Q: How can an antibody cover a surface where acidic side chains, costly to strip of water, lie among aromatic rings, leucines and a few basic groups? That is the problem at this site on a DUF7668 domain-containing protein from an unclassified Emticicia.

The target sequence is: MKKNNIEKILKKVVEYLTDGNYNLVYENDKNKRLSIAEIETAIKEYNGTISFPPNNAFDNFYDYNDESSNENFIEFNLWFDNSESDLTLSITIYETGEYSIEDIHVL

The starting antibody Fv is: VH: QVQLLESGGKLVKPGGSLRLSCAASGFTDNRSVMIWIRQAPGKGLEWISYINSVSGFAIYADSLMGRFTISRDNAKNSLYLQMNSLRTEDTAVYYCARVTRFRDPDGRWAPSFEHWGQGTLVTVSS VL: DIVMTQSPLSLPVTPGEPASISCRSSQSFLAYNGRIYVEWYLQKPGQSPQLLIYLASNRASGVPDRFSGSGSGTDFTLKISRVEAEDAGVYYCMQAQRRSITFGGGTKVEIK

Predicted structure:
Amino acid sequence: MKKNNIEKILKKVVEYLTDGNYNLVYENDKNKRLSIAEIETAIKEYNGTISFPPNNAFDNFYDYNDESSNENFIEFNLWFDNSESDLTLSITIYETGEYSIEDIHVL
Amino acid sequence: QVQLLESGGKLVKPGGSLRLSCAASGFTDNRSVMIWIRQAPGKGLEWISYINSVSGFAIYADSLMGRFTISRDNAKNSLYLQMNSLRTEDTAVYYCARVTRFRDPDGRWAPSFEHWGQGTLVTVSS
Amino acid sequence: DIVMTQSPLSLPVTPGEPASISCRSSQSFLAYNGRIYVEWYLQKPGQSPQLLIYLASNRASGVPDRFSGSGSGTDFTLKISRVEAEDAGVYYCMQAQRRSITFGGGTKVEIK
Repeated sequence: MKKNNIEKILKKVVEYLTDGNYNLVYENDKNKRLSIAEIETAIKEYNGTISFPPNNAFDNFYDYNDESSNENFIEFNLWFDNSESDLTLSITIYETGEYSIEDIHVL
Repeated sequence: QVQLLESGGKLVKPGGSLRLSCAASGFTDNRSVMIWIRQAPGKGLEWISYINSVSGFAIYADSLMGRFTISRDNAKNSLYLQMNSLRTEDTAVYYCARVTRFRDPDGRWAPSFEHWGQGTLVTVSS
Repeated sequence: DIVMTQSPLSLPVTPGEPASISCRSSQSFLAYNGRIYVEWYLQKPGQSPQLLIYLASNRASGVPDRFSGSGSGTDFTLKISRVEAEDAGVYYCMQAQRRSITFGGGTKVEIK
């Protein structure tokens, strides 16, 4: 999957999280490893207020699978109070354009 | 095959500065969160700082009071710890560690700090 | 900071016998995201720490099956079903539930 397509999906999920649309994150999650409440708790219990990252922040994610595979495991640091944080979104993005939330946790 | 090697530990006087290095080799990916941990003689382990190797984002233990700076050089696969205004309580063996990713039994990716260096001794004494 | 309190501080063990080490956190760890971020390490004399258990209960790669971890809430346990001579050293629990990583004070396991 090309990096540009991964960034589009990642940006959409981050937008849902930033807007508090945890139900939309959950409903579009292929594997549903986290409940709506677990997603919400991960965001709301972190100190500060989640904010949408600047556009160039989406150049700064780990991709543990290359473009030759049918899925990419991504780690992206969420932003709070207009600053990068250590609260990390771990997400698998499939070649189909689907995604699965693996974890939302520090480190 | 996988190796982390700290260096730069030595005897320094209080108020001095010292830069520690951690050279990484044998890793097959470019990912990691890397951390510094220290262990004072006869004491337990204390986390110092971490860095996201892609973004350069870094966090420090509050107890350091801004005296230490973590950085990296990805071209050299190296992690650094710049220590300033050293105090006698900074005497410790300093370890670097790197996150490893693997699938847990549920098939989810899980991080752990599986790989640690040998440590380098910093002694702060008059 | 979350305080991790280990007991016992020292644990002499006869080879072949079981050992149990307790770690208690100052705050309850709910299974956020289905996970509890507690790890166990062994530091053998003169060596750096080595990972034994991650996510409270999963053995790290290459760790013998005589080691097991369990626990939730505030109470976590590392068990060694049959202690061997190479198990001597200091055992540490660690929490990574919050940004501020903290370690327990250590349990020294000595082989009689």

A: Every effect on binding described here is inferred by computation, as are the structures, and none is measured. Residues are numbered sequentially along each chain. Each design is made from, and compared with, the best so far, called the template.

Q: What comes of mutating heavy aspartate 106 to proline?

A: This CDR-H3 aspartate only grazes target Arg33. Predicted binding is about the same, and the template stays. Proline grazes the same residue, so little seems to depend on this contact.

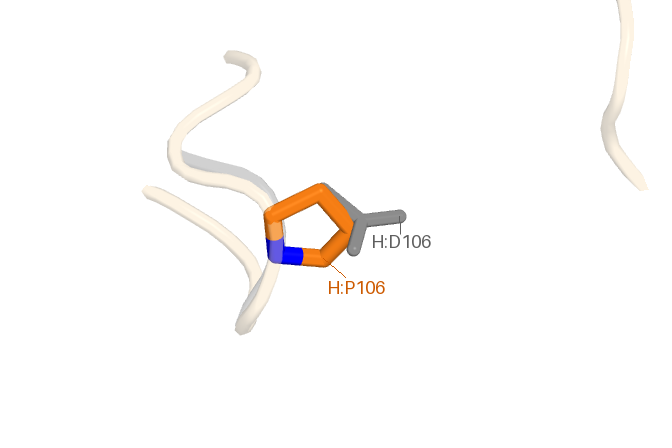
Heavy aspartate 106 to proline, with the old side chain gray and the new one orange; target residues, blue in close-ups, are too distant to appear here. In every panel, a dashed line is a polar contact in that particular model; a bond that most other predictions lack is treated as absent in the text.

Q: And light tyrosine 37 to glutamate?

A: The tyrosine, in CDR-L1, hydrogen-bonds to target Asp103 and rests against target His105. The modelled interface deteriorates. Glutamate gives up those contacts and puts a negative charge beside Asp103, probably repelling it. Heavy Arg108 also loses its bonds to target Glu102 and Asp103.

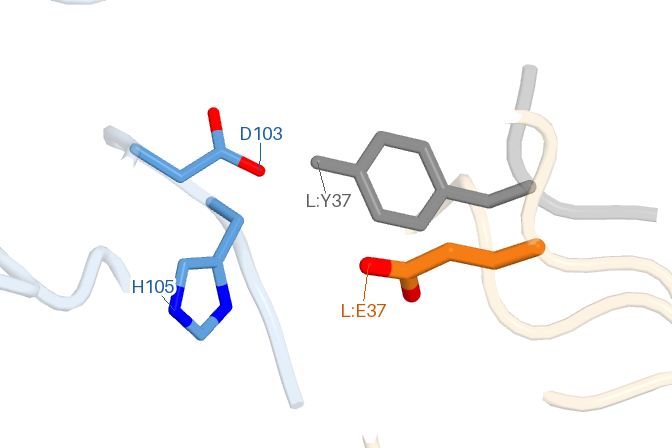
Light tyrosine 37 to glutamate, with target Asp103 and His105.

Q: What about heavy serine 32 to glycine?

A: This CDR-H1 serine has no lasting contact with the target. The design is about as likely to bind, by the model, and is not kept. Glycine skims target Tyr62 and Tyr64, and heavy Asp29 and Arg31 gain hydrogen bonds to Tyr62, without evident benefit.

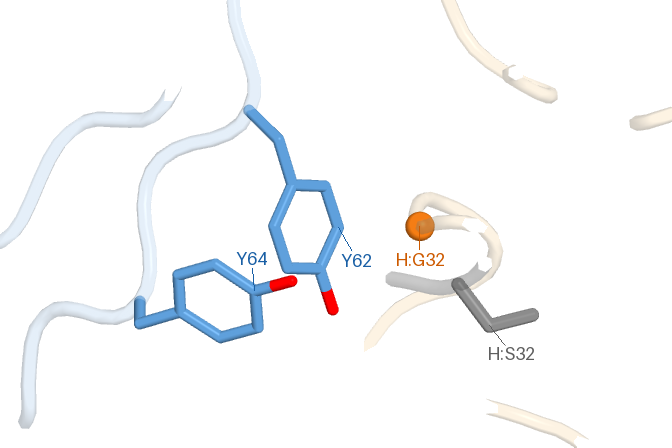
Heavy serine 32 to glycine, with target Tyr62 and Tyr64.

Q: How does heavy phenylalanine 57 to isoleucine fare?

A: The ring, in CDR-H2, lies against target Glu84, Ser85 and Asp86. Predicted binding holds level, leaving the template unchanged. Isoleucine still meets Ser85 and Asp86 while nearby contacts rearrange, which suggests that a smaller hydrophobic group can serve on this target loop.

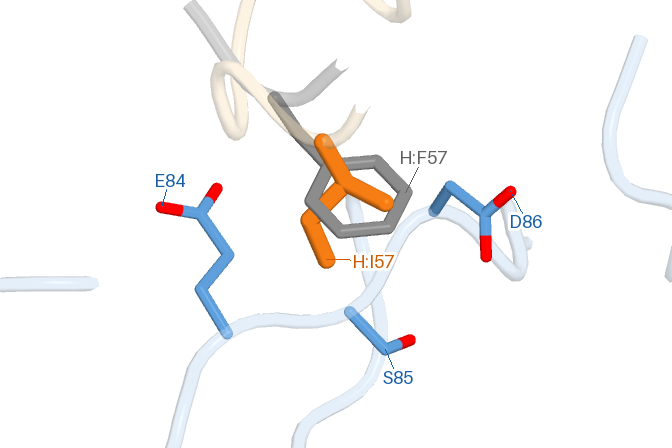
Heavy phenylalanine 57 to isoleucine, with the old binder laid onto the new pose beside target Glu84, Ser85 and Asp86.

Q: What does heavy arginine 108 to aspartate do?

A: This CDR-H3 arginine lies against target Arg33, hydrogen-bonds to the backbone of target Glu102 and forms a salt bridge with target Asp103. The design is a poorer predicted binder. Aspartate pairs with Arg33, but that apparently cannot replace the bonds made by the longer, positive side chain.

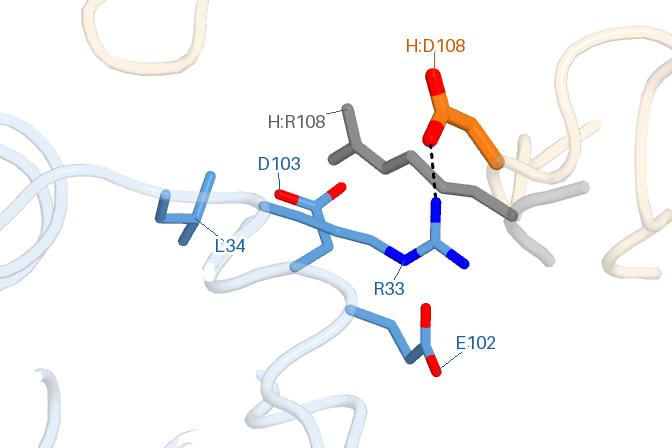
Heavy arginine 108 to aspartate, with target Arg33, Glu102 and Asp103.

Q: And heavy valine 33 to phenylalanine?

A: The valine, in CDR-H1, just reaches target Leu107. The modelled interface is about as good as before, and the mutation is not adopted. The ring packs more fully against Leu107, perhaps adding little because heavy Tyr50 and light Ile101 already cover it.

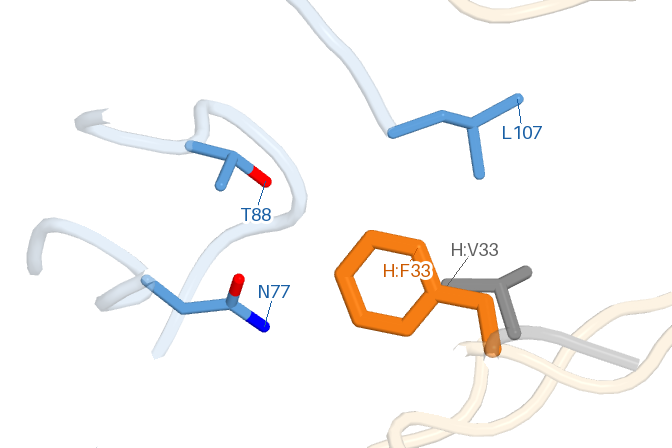
Heavy valine 33 to phenylalanine, with target Asn77, Thr88 and Leu107.

Q: What follows from heavy asparagine 52 to aspartate?

A: This CDR-H2 asparagine brushes target Asn77. By the model, the design is less likely to bind. Aspartate gains a hydrogen bond to Asn77, but heavy Arg108 loses its salt bridge and heavy Val54 leaves target Asn60. Extra negative charge near an acidic surface may cost more than the new bond returns.

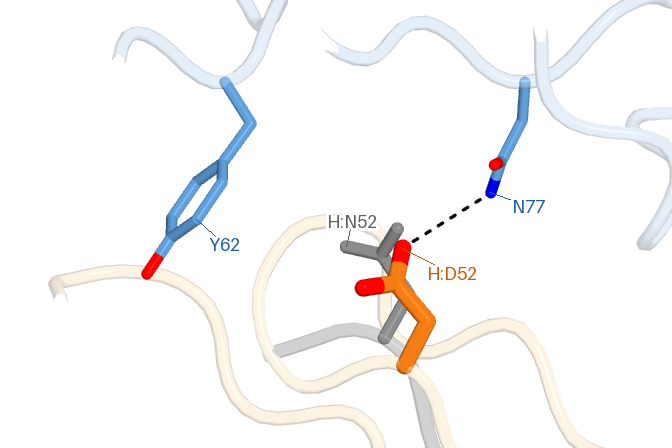
Heavy asparagine 52 to aspartate, with target Tyr62 and Asn77.

Q: What about light tyrosine 37 to serine?

A: The template's tyrosine still engages target Asp103 and His105. A poorer predicted binder results. Serine makes no stable contact, heavy Arg108 loses its bridge to Asp103, and light Gln97 loses its backbone bond to His105. Since serine is neutral, losing the tyrosine itself probably matters in the glutamate design too.

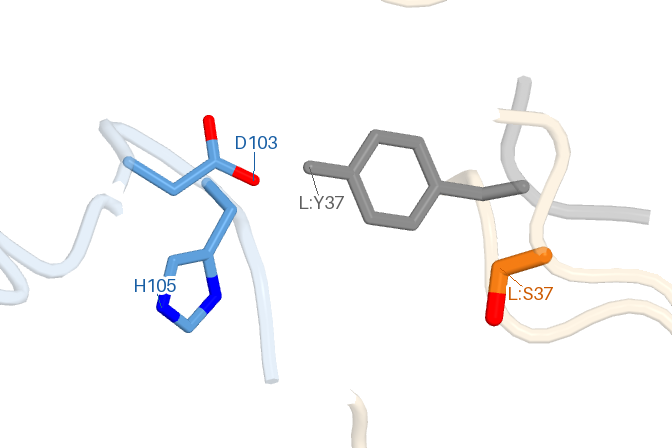
Light tyrosine 37 to serine, with target Asp103 and His105.

Q: How does light glycine 34 to arginine fare?

A: The glycine, in CDR-L1, makes only glancing contact with target Glu38. The modelled interface improves, and this design becomes the template. Arginine forms a salt bridge with Glu38, lies along target Arg33 and hydrogen-bonds to its backbone. Its length and charge likely let it use partners that glycine cannot.

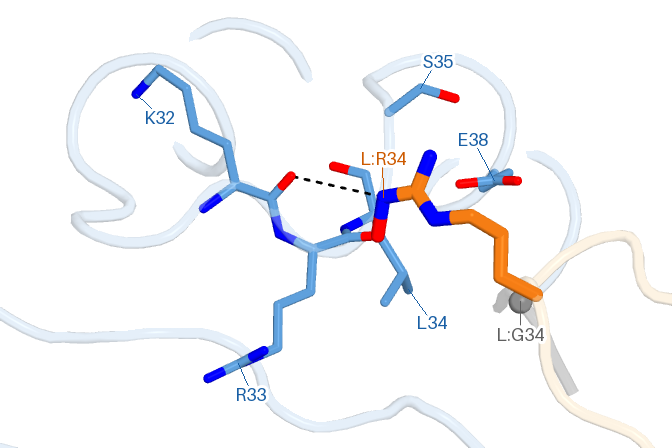
Light glycine 34 to arginine, with target Arg33, Leu34 and Glu38.

Q: And heavy tryptophan 109 to phenylalanine?

A: In the new template, this CDR-H3 tryptophan spreads over target Tyr64, Phe73 and Glu102, and its backbone hydrogen-bonds to Glu102. The mutation makes binding less likely, by the model. Phenylalanine retains only Phe73, so the smaller ring seems unable to span the patch.

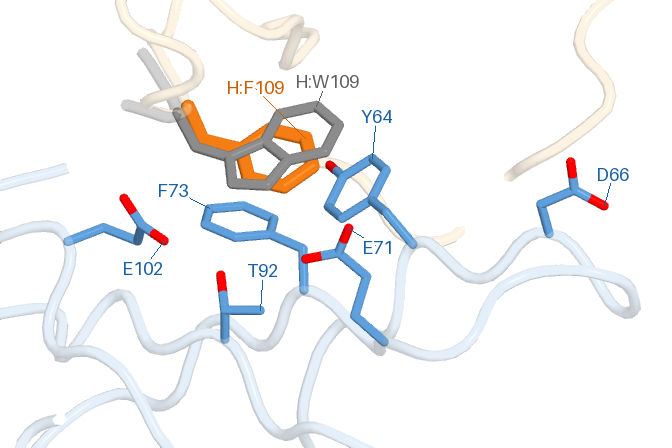
Heavy tryptophan 109 to phenylalanine, with target Tyr64, Phe73 and Glu102.

Q: What does light alanine 31 to arginine do?

A: This CDR-L1 alanine scarcely meets target Glu38. Predicted binding hardly moves, so alanine stays. Arginine forms a salt bridge with target Glu45, while light Asn33 loses its hydrogen bond to target Asp103. The gain and loss may cancel.

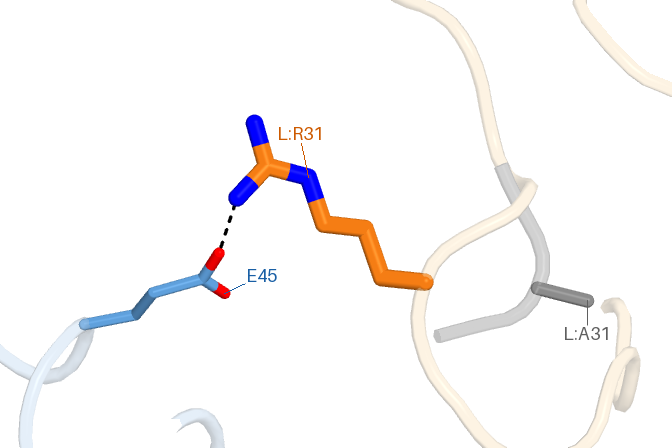
Light alanine 31 to arginine, with target Glu45.

Q: What comes of light arginine 34 to asparagine?

A: The arginine holds target Arg33 and Glu38. With the swap, the modelled interface deteriorates, so arginine remains. Asparagine merely grazes Glu38, as glycine does, suggesting that a short, neutral polar group lacks the reach and charge this position needs.

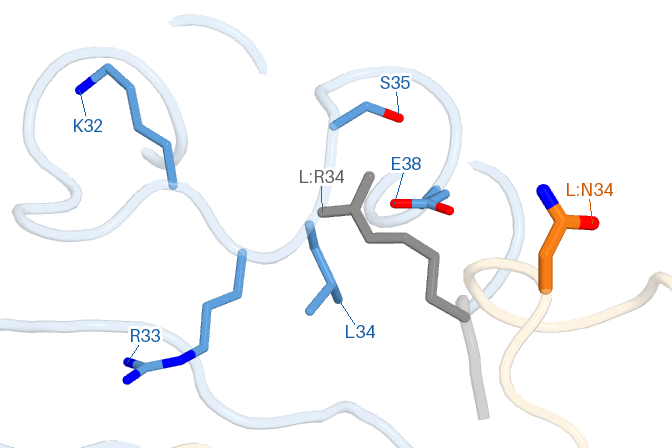
Light arginine 34 to asparagine, with target Arg33, Leu34 and Glu38.

Q: What about heavy proline 111 to arginine?

A: This CDR-H3 proline has no consistent target partner. The design is a better predicted binder and becomes the template. Arginine lies against target Glu75, forms a salt bridge with it and hydrogen-bonds to the backbone of target Leu107. Light Tyr32 and Asn33 also gain contacts. The benefit plausibly comes from bringing a complementary charge to the target's strands from a previously idle position.

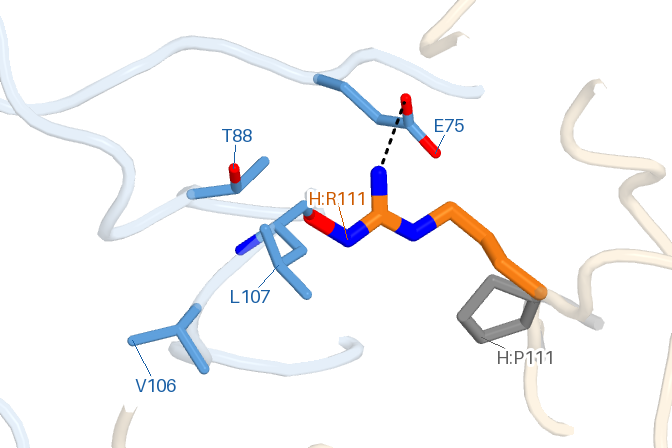
Heavy proline 111 to arginine, with target Glu75, Thr88, Val106 and Leu107.

Q: And light arginine 99 to valine?

A: In this template, the CDR-L3 arginine only brushes target Val106. The design is less likely to bind, by the model. Valine lightly touches target Asp86 and Val106, and several heavy-chain contacts come and go, notably around target Tyr62. The contacts offer no clear explanation.

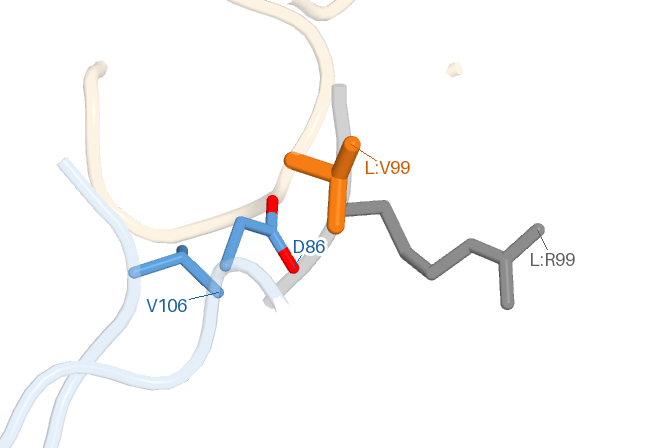
Light arginine 99 to valine, with target Asp86 and Val106.

Q: How does heavy arginine 103 to isoleucine fare?

A: This CDR-H3 arginine now forms a salt bridge with target Glu71. The mutation gives a poorer predicted binder. Isoleucine finds no lasting partner, and heavy Arg111 loses its bridge to target Glu75, so reduced charge pairing is the likely cause.

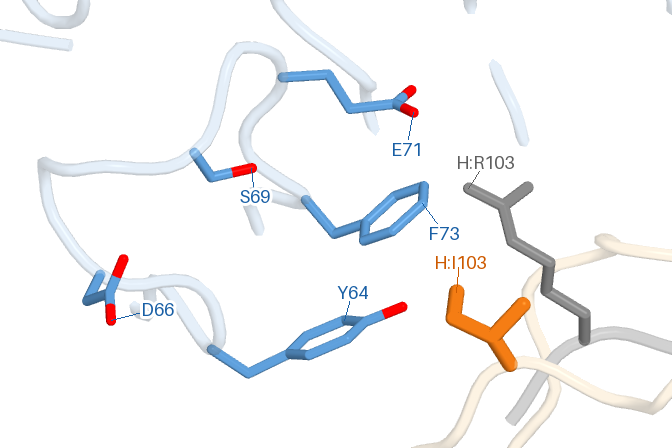
Heavy arginine 103 to isoleucine, with target Asp66, Glu71 and Phe73.

Q: Which design is best overall?

A: The one combining light glycine 34 to arginine with heavy proline 111 to arginine. It is a far better predicted binder than the start, and its interface is modelled with confidence.

Its sequence is: VH: QVQLLESGGKLVKPGGSLRLSCAASGFTDNRSVMIWIRQAPGKGLEWISYINSVSGFAIYADSLMGRFTISRDNAKNSLYLQMNSLRTEDTAVYYCARVTRFRDPDGRWARSFEHWGQGTLVTVSS VL: DIVMTQSPLSLPVTPGEPASISCRSSQSFLAYNRRIYVEWYLQKPGQSPQLLIYLASNRASGVPDRFSGSGSGTDFTLKISRVEAEDAGVYYCMQAQRRSITFGGGTKVEIK

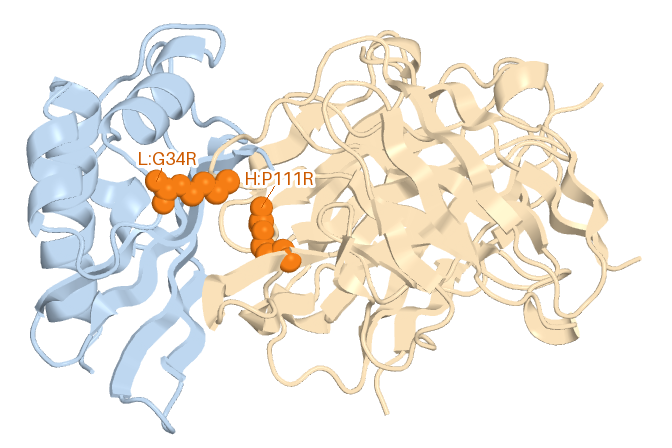
The whole final complex, with the target pale blue, the binder pale orange and the side chains that differ from the start as orange spheres.

Q: What does this target want from a binder?

A: The predictions favor long, positive side chains placed to meet its acids: light Arg34 at target Glu38, and heavy Arg103, Arg108 and Arg111 at target Glu71, Asp103 and Glu75, respectively. The arginines that improve the design also hydrogen-bond to target backbone. A new salt bridge is not always enough, as light position 31 shows.

They also favor large aromatics where ring contact comes with hydrogen bonding: heavy Trp109 across target Tyr64, Phe73 and Glu102, and light Tyr37 at target Asp103 and His105. Heavy positions 32, 33, 57 and 106 tolerate the replacements tried, without clear gain.

The predictions argue against acids at light 37, heavy 52 and heavy 108, against shrinking light Tyr37 or heavy Trp109, and against trading the paired arginines for shorter side chains. Even light Arg99, with little visible contact, is preferred over valine.